The target is the protein component of bacterial ribonuclease P.

Target sequence: MLPKVHRLTNSEDFRRTVRSGQRSVTPTLVLHSAFDGGDDPARFGVTVSKSVGGSVVRHRVARQIRHGILDRLTDVPSGSRWVIRALPAAGAQASGDRASPGTDVQDGIELALRGTGR

Starting nanobody, numbered sequentially along the chain: QVQLVESGGGLVQAGGSLRLSCTASGRDFELIVMAWFRQAPGKEREFLATVMWETGSTYYMDSVKGRFTISRDKGKNTVYLQMDSLKPEDTAVYYCTALERFDVEYDYWGQGTQVTVSS

A model of the two together, with the target as the first chain:
């Protein structure tokens, strides 16, 4: 679980992030990000749709995403909002060079931050 | 809202080919991803392939890699699944699905199209 201070729970902020935010795409995730500035902690919303798989698979994917967020959290700017959506491929067993949701969230954050000139 | 309509299913002999299509229509939507799934009788729905709408980047499950090709035509809001070297094991109802930008909690699914591969 993400700490409560890092959860994006406000419905309007969630929708604005998706509607107007910068979009970063990885093999297993789409990330929407907005950079408001200020000192408030960065906030993350995570959605894993039924196209990803059954309940067990969806919980696993959500945990992988949250773990990846926590591993990169110190690099994420305060005053930012994030919505991270799992793609259908996130639930699939990878073979060969397949990226995981945990590594993809870190890559997606990096891509989004480069878009801001950070 | 988005409506998805699949077409192109049918009966084909083993070793043959078939091309499925799925067209998205509706108001005020923006596609992020489209994907193909299939479901054989008595089995769970199986993810097959996906295409990223903006970039055209694709991903395939090992069971179909090399035999199936997903592609899209952005101008027609249509995703395709070219299925080559078909096997009896490919017999299933094939479904397209879409993730849309504004309905983050909602998957859109087509009604399905039957593919039957005979020996």
């Amino acid at each position: 679980m993400l700490p409560k201070v890092h959860r994006l729970t406000n419905s309007e902020d969630f929708r604005r992030t998706v509607r107007s935010g910068q979009r970063s795409v990885t093999p297993t995730l789409v990330l929407h990000s907005a950079f408001d500035g200020g000192d408030d902690p960065a906030r993350f919303g995570v959605t894993v749709s039924k196209s990803v798989g059954g309940s067990v698979v969806r919980h696993r994917v959500a945990r992988q995403i949250r773990h990846g967020i926590l591993d990169r959290l110190t690099d994420v700017p305060s005053g930012s909002r994030w919505v991270i959506r799992a793609l259908p491929a996130a639930g699939a067993q990878a073979s060969g060079d397949r990226a995981s949701p945990g590594t993809d969230v870190q890559d997606g954050i990096e891509l989004a931050l480069r878009g801001t000139g950070r | 809202q988005v409506q998805l309509v699949e077409s192109g299913g049918g009966l084909v002999q083993a070793g043959g080919s078939l091309r499925l299509s799925c067209t998205a229509s509706g108001r005020d939507f923006e596609l992020i991803v489209m994907a193909w799934f299939r479901q054989a009788p008595g089995k769970e729905r199986e993810f097959l392939a996906t295409v990223m709408w903006e970039t055209g980047s694709t991903y395939y499950m090992d069971s179909v890699k090399g035999r199936f090709t997903i592609s899209r035509d952005k101008g027609k809001n249509t995703v395709y699944l070219q299925m080559d070297s078909l096997k009896p094991e490919d017999t299933a109802v094939y479904y397209c699905t879409a993730l849309e930008r504004f309905d983050v909690e909602y998957d859109y699914w087509g009604q399905g199209t039957q593919v039957t591969v005979s020996s």

All structures and binding effects described here are computed, not measured.

## Trial 1

What do the binder edits Y59H in CDR2 and E105D in CDR3 do?

Result: Predicted affinity is about the same, so neither is kept. Y59 lies against target A89 and R98 and hydrogen-bonds to R98, while histidine only grazes target A89 and Q93. The shorter D105 loses a faint contact with target T47. These contacts appear dispensable.

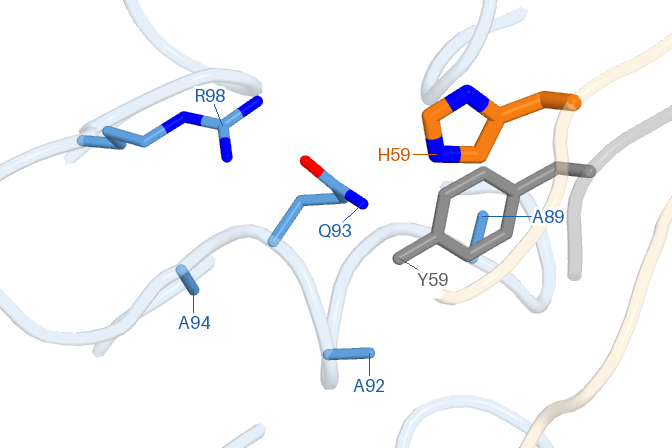
Y59H near target A89, Q93 and R98, with the old side chain gray, the new one orange and target residues blue. Here and below, any dashes link polar atoms that lie close in one sampled model; only those that persist from model to model count as bonds in the text.

## Trial 2

How does T50H in CDR2 fare?

Result: It is predicted to be harmless, but is not kept. Threonine has no lasting target contact, and histidine merely brushes target P27, L87 and A89. Small gains and losses nearby may cancel.

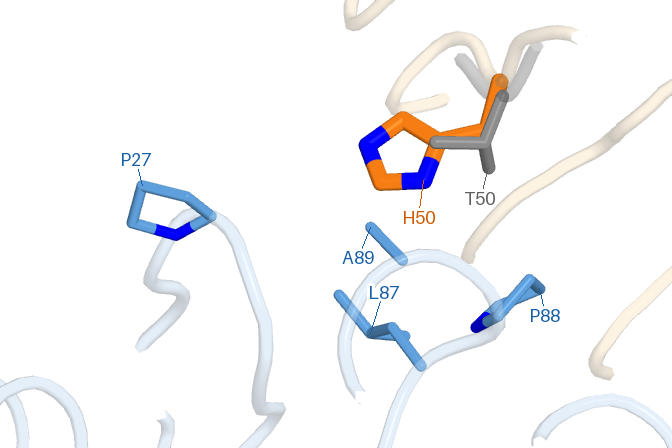
T50H near target P27, L87, P88 and A89.

## Trial 3

What follows from R101E with V104P, both in CDR3?

Result: Predicted affinity falls. In the current lead, binder R101 hydrogen-bonds to the backbone of target V18, R19 and G21, and binder V104 nestles against target F14, V18 and R85. Glutamate cannot donate those bonds, and proline constrains the loop, but the edited complex is too uncertain to show which matters.

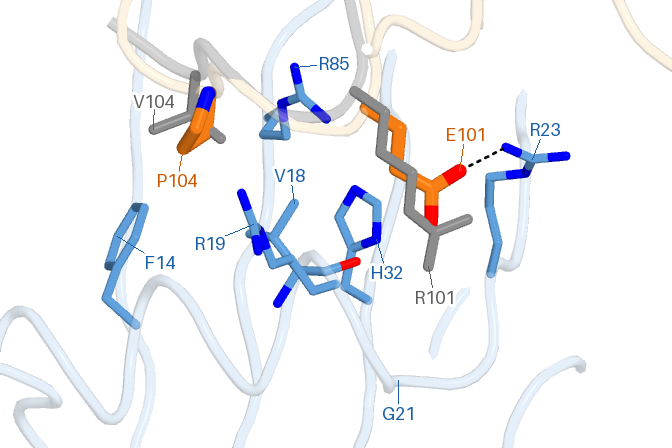
R101E and V104P near target F14, V18, R19 and R85.

## Trial 4

Does binding change with E30G in CDR1 and E100L in CDR3?

Result: Computed binding holds steady, and neither edit is kept. Glycine gives up a salt bridge to target R23, which seems expendable from this position. Binder residue 100 bonds to target R85 through its backbone, so leucine can do the same.

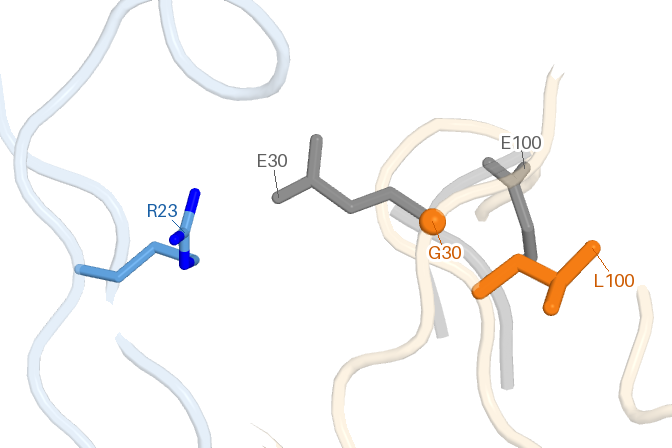
E100L and E30G with target R23.

## Trial 5

What about E100K alone?

Result: This edit is predicted to be harmful, and no reliable binding arrangement emerges. Since leucine was tolerated, losing the acid is an unlikely explanation. The added positive charge may instead be repelled by this arginine-rich target.

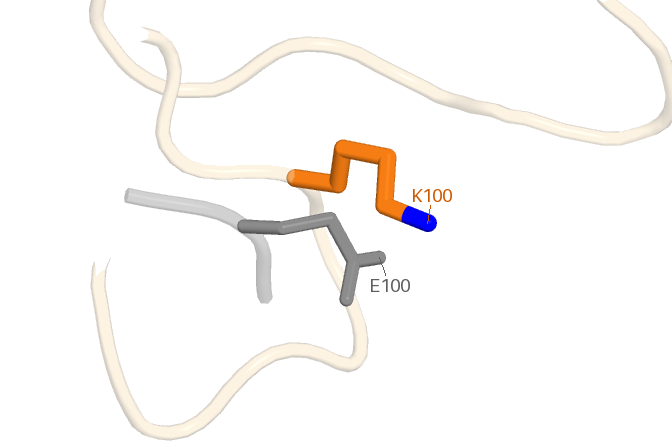
E100K, with no target residue close enough to be drawn.

## Trial 6

How do Y59D in CDR2 and R101G in CDR3 fare together?

Result: Computed binding goes down. Aspartate replaces the ring beside target A89 with a charge, and glycine removes the side chain that bonds to the backbone around target V18. The complex cannot be modelled reliably, so either edit could be responsible.

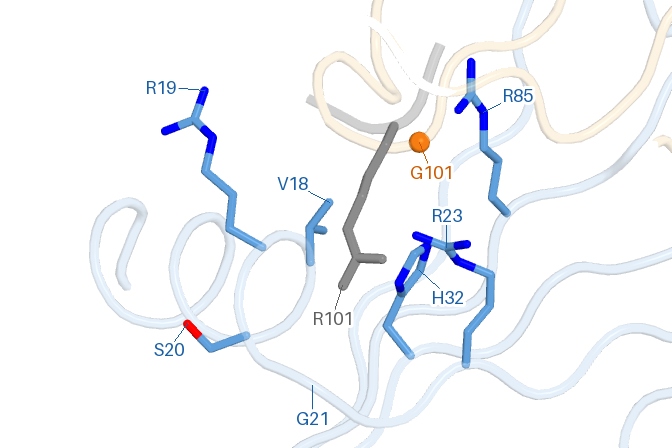
R101G near target V18, R19, G21 and R23.

## Trial 7

What happens with M52F and Y59I, both in CDR2?

Result: Predicted affinity is far higher, and this design becomes the current lead. Phenylalanine covers the same target residues as methionine: V25, P27 and L87. Isoleucine gives up target R98 and settles against target P27 and A89. In CDR3, binder V104 and Y106 gain backbone hydrogen bonds to target R85, while binder R101 loses its own. A snugger fit on the nonpolar patch is plausible, though neither edit can be credited alone.

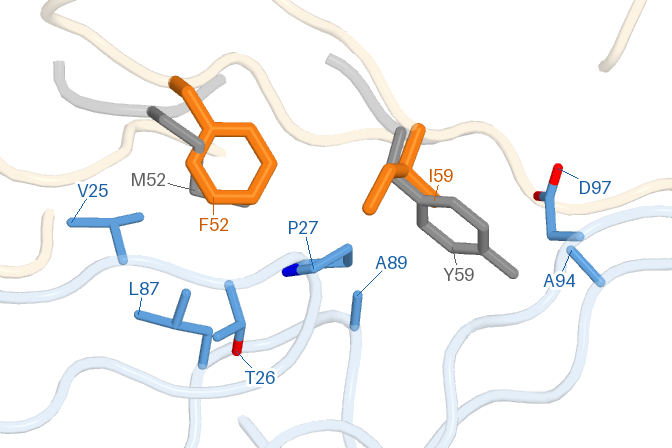
M52F and Y59I near target V25, P27, L87 and A89.

## Trial 8

What is the effect of F52V in CDR2 with V104I in CDR3?

Result: Predicted affinity falls steeply. The small V52 reaches target V25 but no longer P27 or L87. Binder I104 still meets target F14, V18 and R85, yet the backbone bonds from binder 104 and 106 to R85 disappear, as does a salt bridge from binder D107. One site may be underfilled and the other crowded.

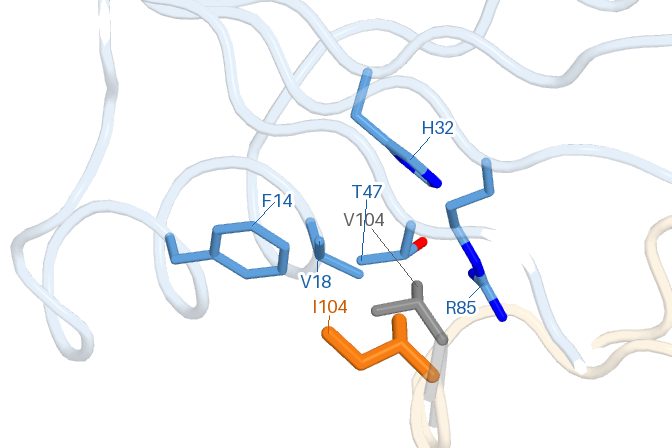
V104I near target F14, V18 and R85.

## Trial 9

How does the binder respond to I32F in CDR1 and F102Y in CDR3?

Result: The pair is computed to be unfavorable. I32 only skims target R23, V30 and L87, whereas phenylalanine presses against target V25, V30 and L87. Meanwhile, binder V33 loses target L87 and binder F52 loses target P27, suggesting that the ring displaces its neighbors. Binder Y102 retains the contact with target R19.

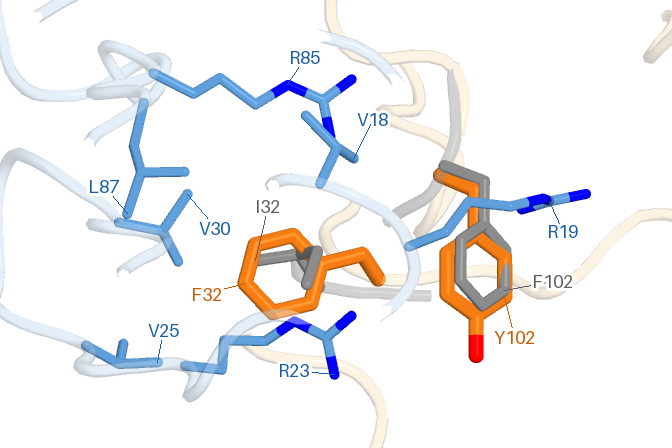
I32F and F102Y near target R19, V25, V30 and L87.

## Trial 10

What does D107N in CDR3 do?

Result: Computed binding goes down sharply. Aspartate hydrogen-bonds to target S49 and S51 and forms a salt bridge with target R85. Asparagine, similar in size but neutral, only grazes the serines, and binder V104 and Y106 lose their backbone bonds to R85. The carboxylate probably anchors this stretch of the loop.

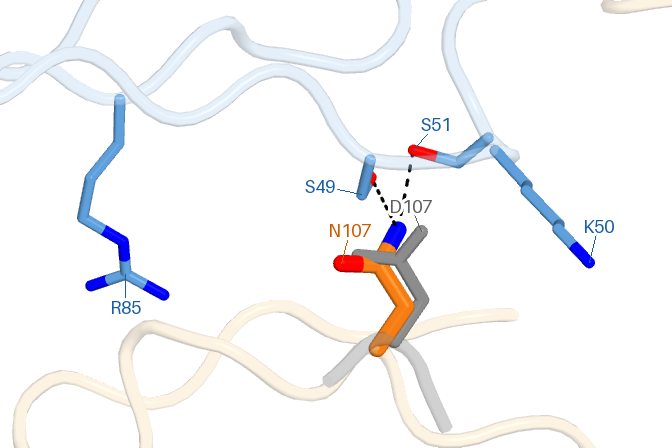
D107N near target S49, S51 and R85.

## Trial 11

How does V33L in CDR1 fare?

Result: It is predicted to be helpful and joins the current lead. Both side chains contact target L87 and P88, and no new partner appears, so the contacts do not explain the gain. The longer leucine may fill this nonpolar space better.

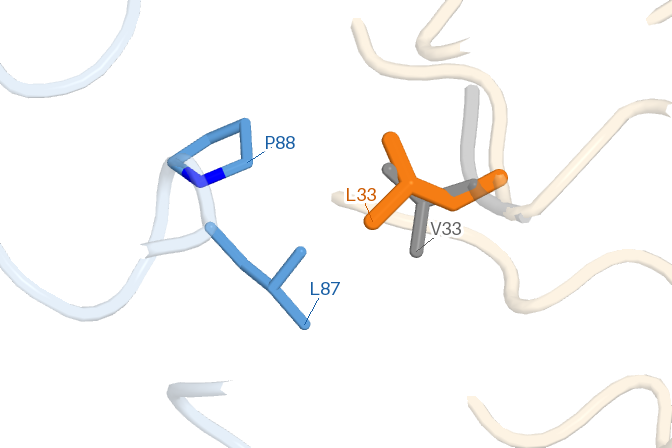
V33L beside target L87 and P88.

## Trial 12

What comes of I32E in CDR1 with F102Y in CDR3?

Result: Predicted affinity rises, and both edits enter the current lead. Where isoleucine simply rests against target R23, glutamate forms a salt bridge and also contacts target V30. Binder Y102 adds target V18 to R19, and binder V104 gains target H32. F102Y also appeared in trial 9, which hints that the residue at 32 makes the difference, although the leads differ too.

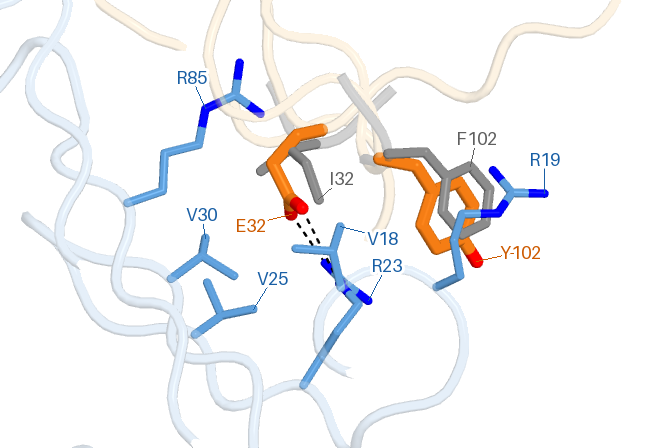
I32E and F102Y near target V18, R19, R23 and V30.

## Trial 13

What do E32F in CDR1 and Y102W in CDR3 bring?

Result: Predicted affinity is much lower. Phenylalanine trades the salt bridge to target R23 for nonpolar contacts, and binder F52 again loses target P27. Tryptophan keeps target R19 but not V18, while binder V104 loses target H32 and T47. Either bulky ring may unsettle the loops.

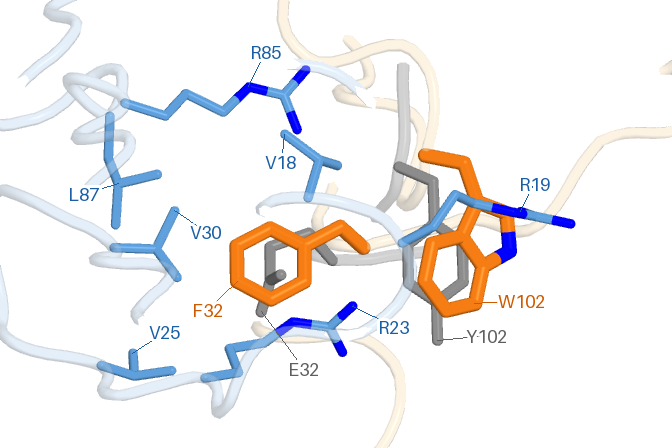
E32F and Y102W near target V18, R19, R23 and V30.

## Trial 14

What happens with E32D in CDR1 and E100P in CDR3?

Result: Together they are predicted to be harmful. Aspartate forms salt bridges with target R23 and R85 but leaves target V30, and proline keeps the backbone bond to R85. Binder L33, F52 and I59 lose target L87, P27 and A89, respectively. The shorter acid or the rigid proline may pull the binder away from that nonpolar patch.

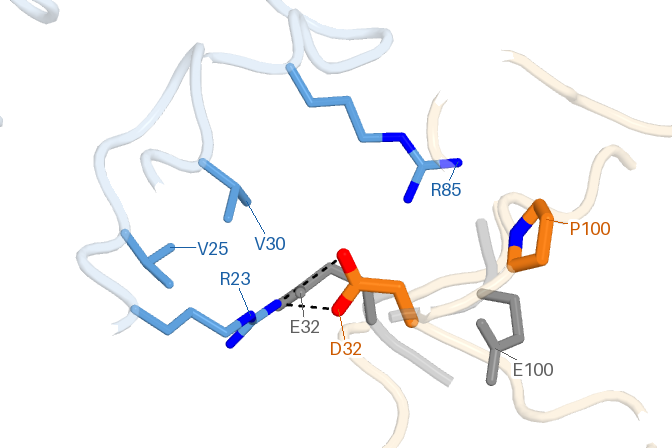
E32D and E100P near target R23, V30 and R85.

## Trial 15

How do F52W in CDR2 and R101W in CDR3 perform?

Result: Computed binding goes down. Binder W52 keeps target V25, P27 and L87, and binder W101 lies against target R23 without arginine's like charge. Apart from binder V104 losing target H32, the contacts offer little explanation.

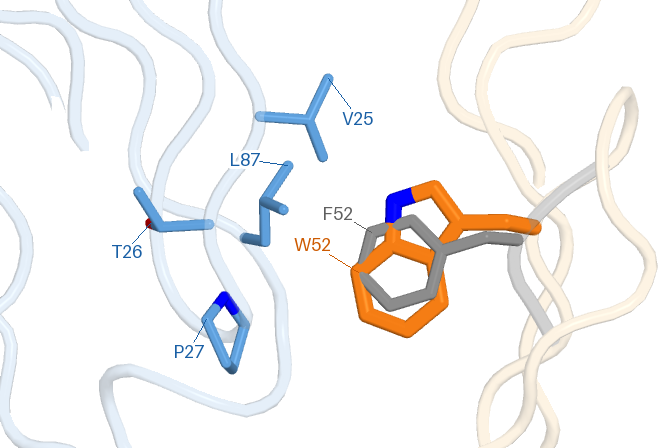
F52W near target V25, P27 and L87.

## Trial 16

What follows from E32L in CDR1 with V104I in CDR3?

Result: The pair is computed to be strongly unfavorable. Leucine cannot form the salt bridge to target R23. Binder I104 loses target H32 and the backbone bonds to target T47 and R85, echoing trial 8. Its extra carbon may push the loop outward, but V104I is never tested alone.

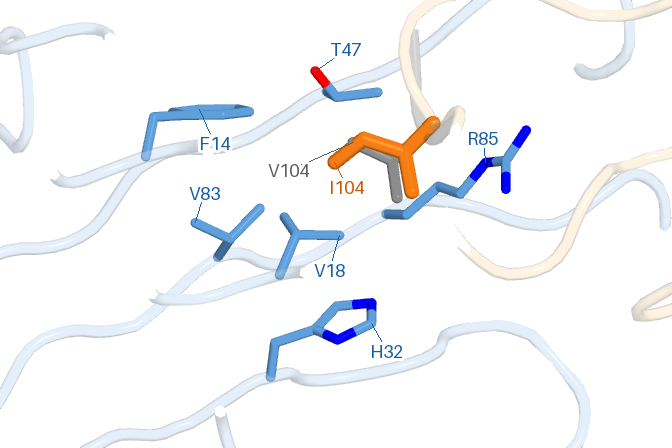
V104I near target F14, H32, T47 and R85.

## What the target wants

The best design comes from trial 12. It carries I32E, V33L, M52F, Y59I and F102Y, and its predicted affinity is far higher than that of the starting nanobody.

Final sequence: QVQLVESGGGLVQAGGSLRLSCTASGRDFELELMAWFRQAPGKEREFLATVFWETGSTIYMDSVKGRFTISRDKGKNTVYLQMDSLKPEDTAVYYCTALERYDVEYDYWGQGTQVTVSS

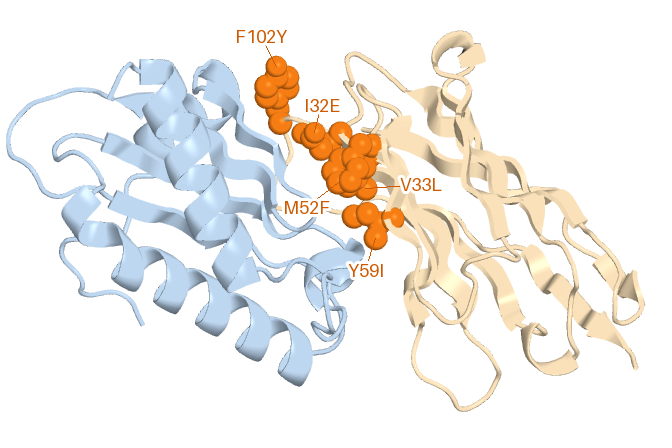
The whole final complex, with the target pale blue, the binder pale orange and side chains that differ from the start as orange spheres.

The predictions favor well-fitted hydrophobic side chains on the target patch of V25, P27, L87, P88 and A89: leucine at binder 33, phenylalanine at 52 and isoleucine at 59, supported by framework F37 and F47. They also favor two acids, glutamate at binder 32 facing target R23 and aspartate at binder 107 beside target S49 and S51. In CDR3, the preferred design has valine at 104 against target F14, V18 and H32, tyrosine at 102 against target V18 and R19, and a backbone that hydrogen-bonds to target R85.

The clearest edits to avoid are D107N and E100K, each predicted to be harmful alone. Evidence from paired edits is less certain, but argues against phenylalanine, leucine or aspartate at binder 32, valine or tryptophan at 52, aspartate at 59, proline at 100, tryptophan at 102, and replacing R101 or V104.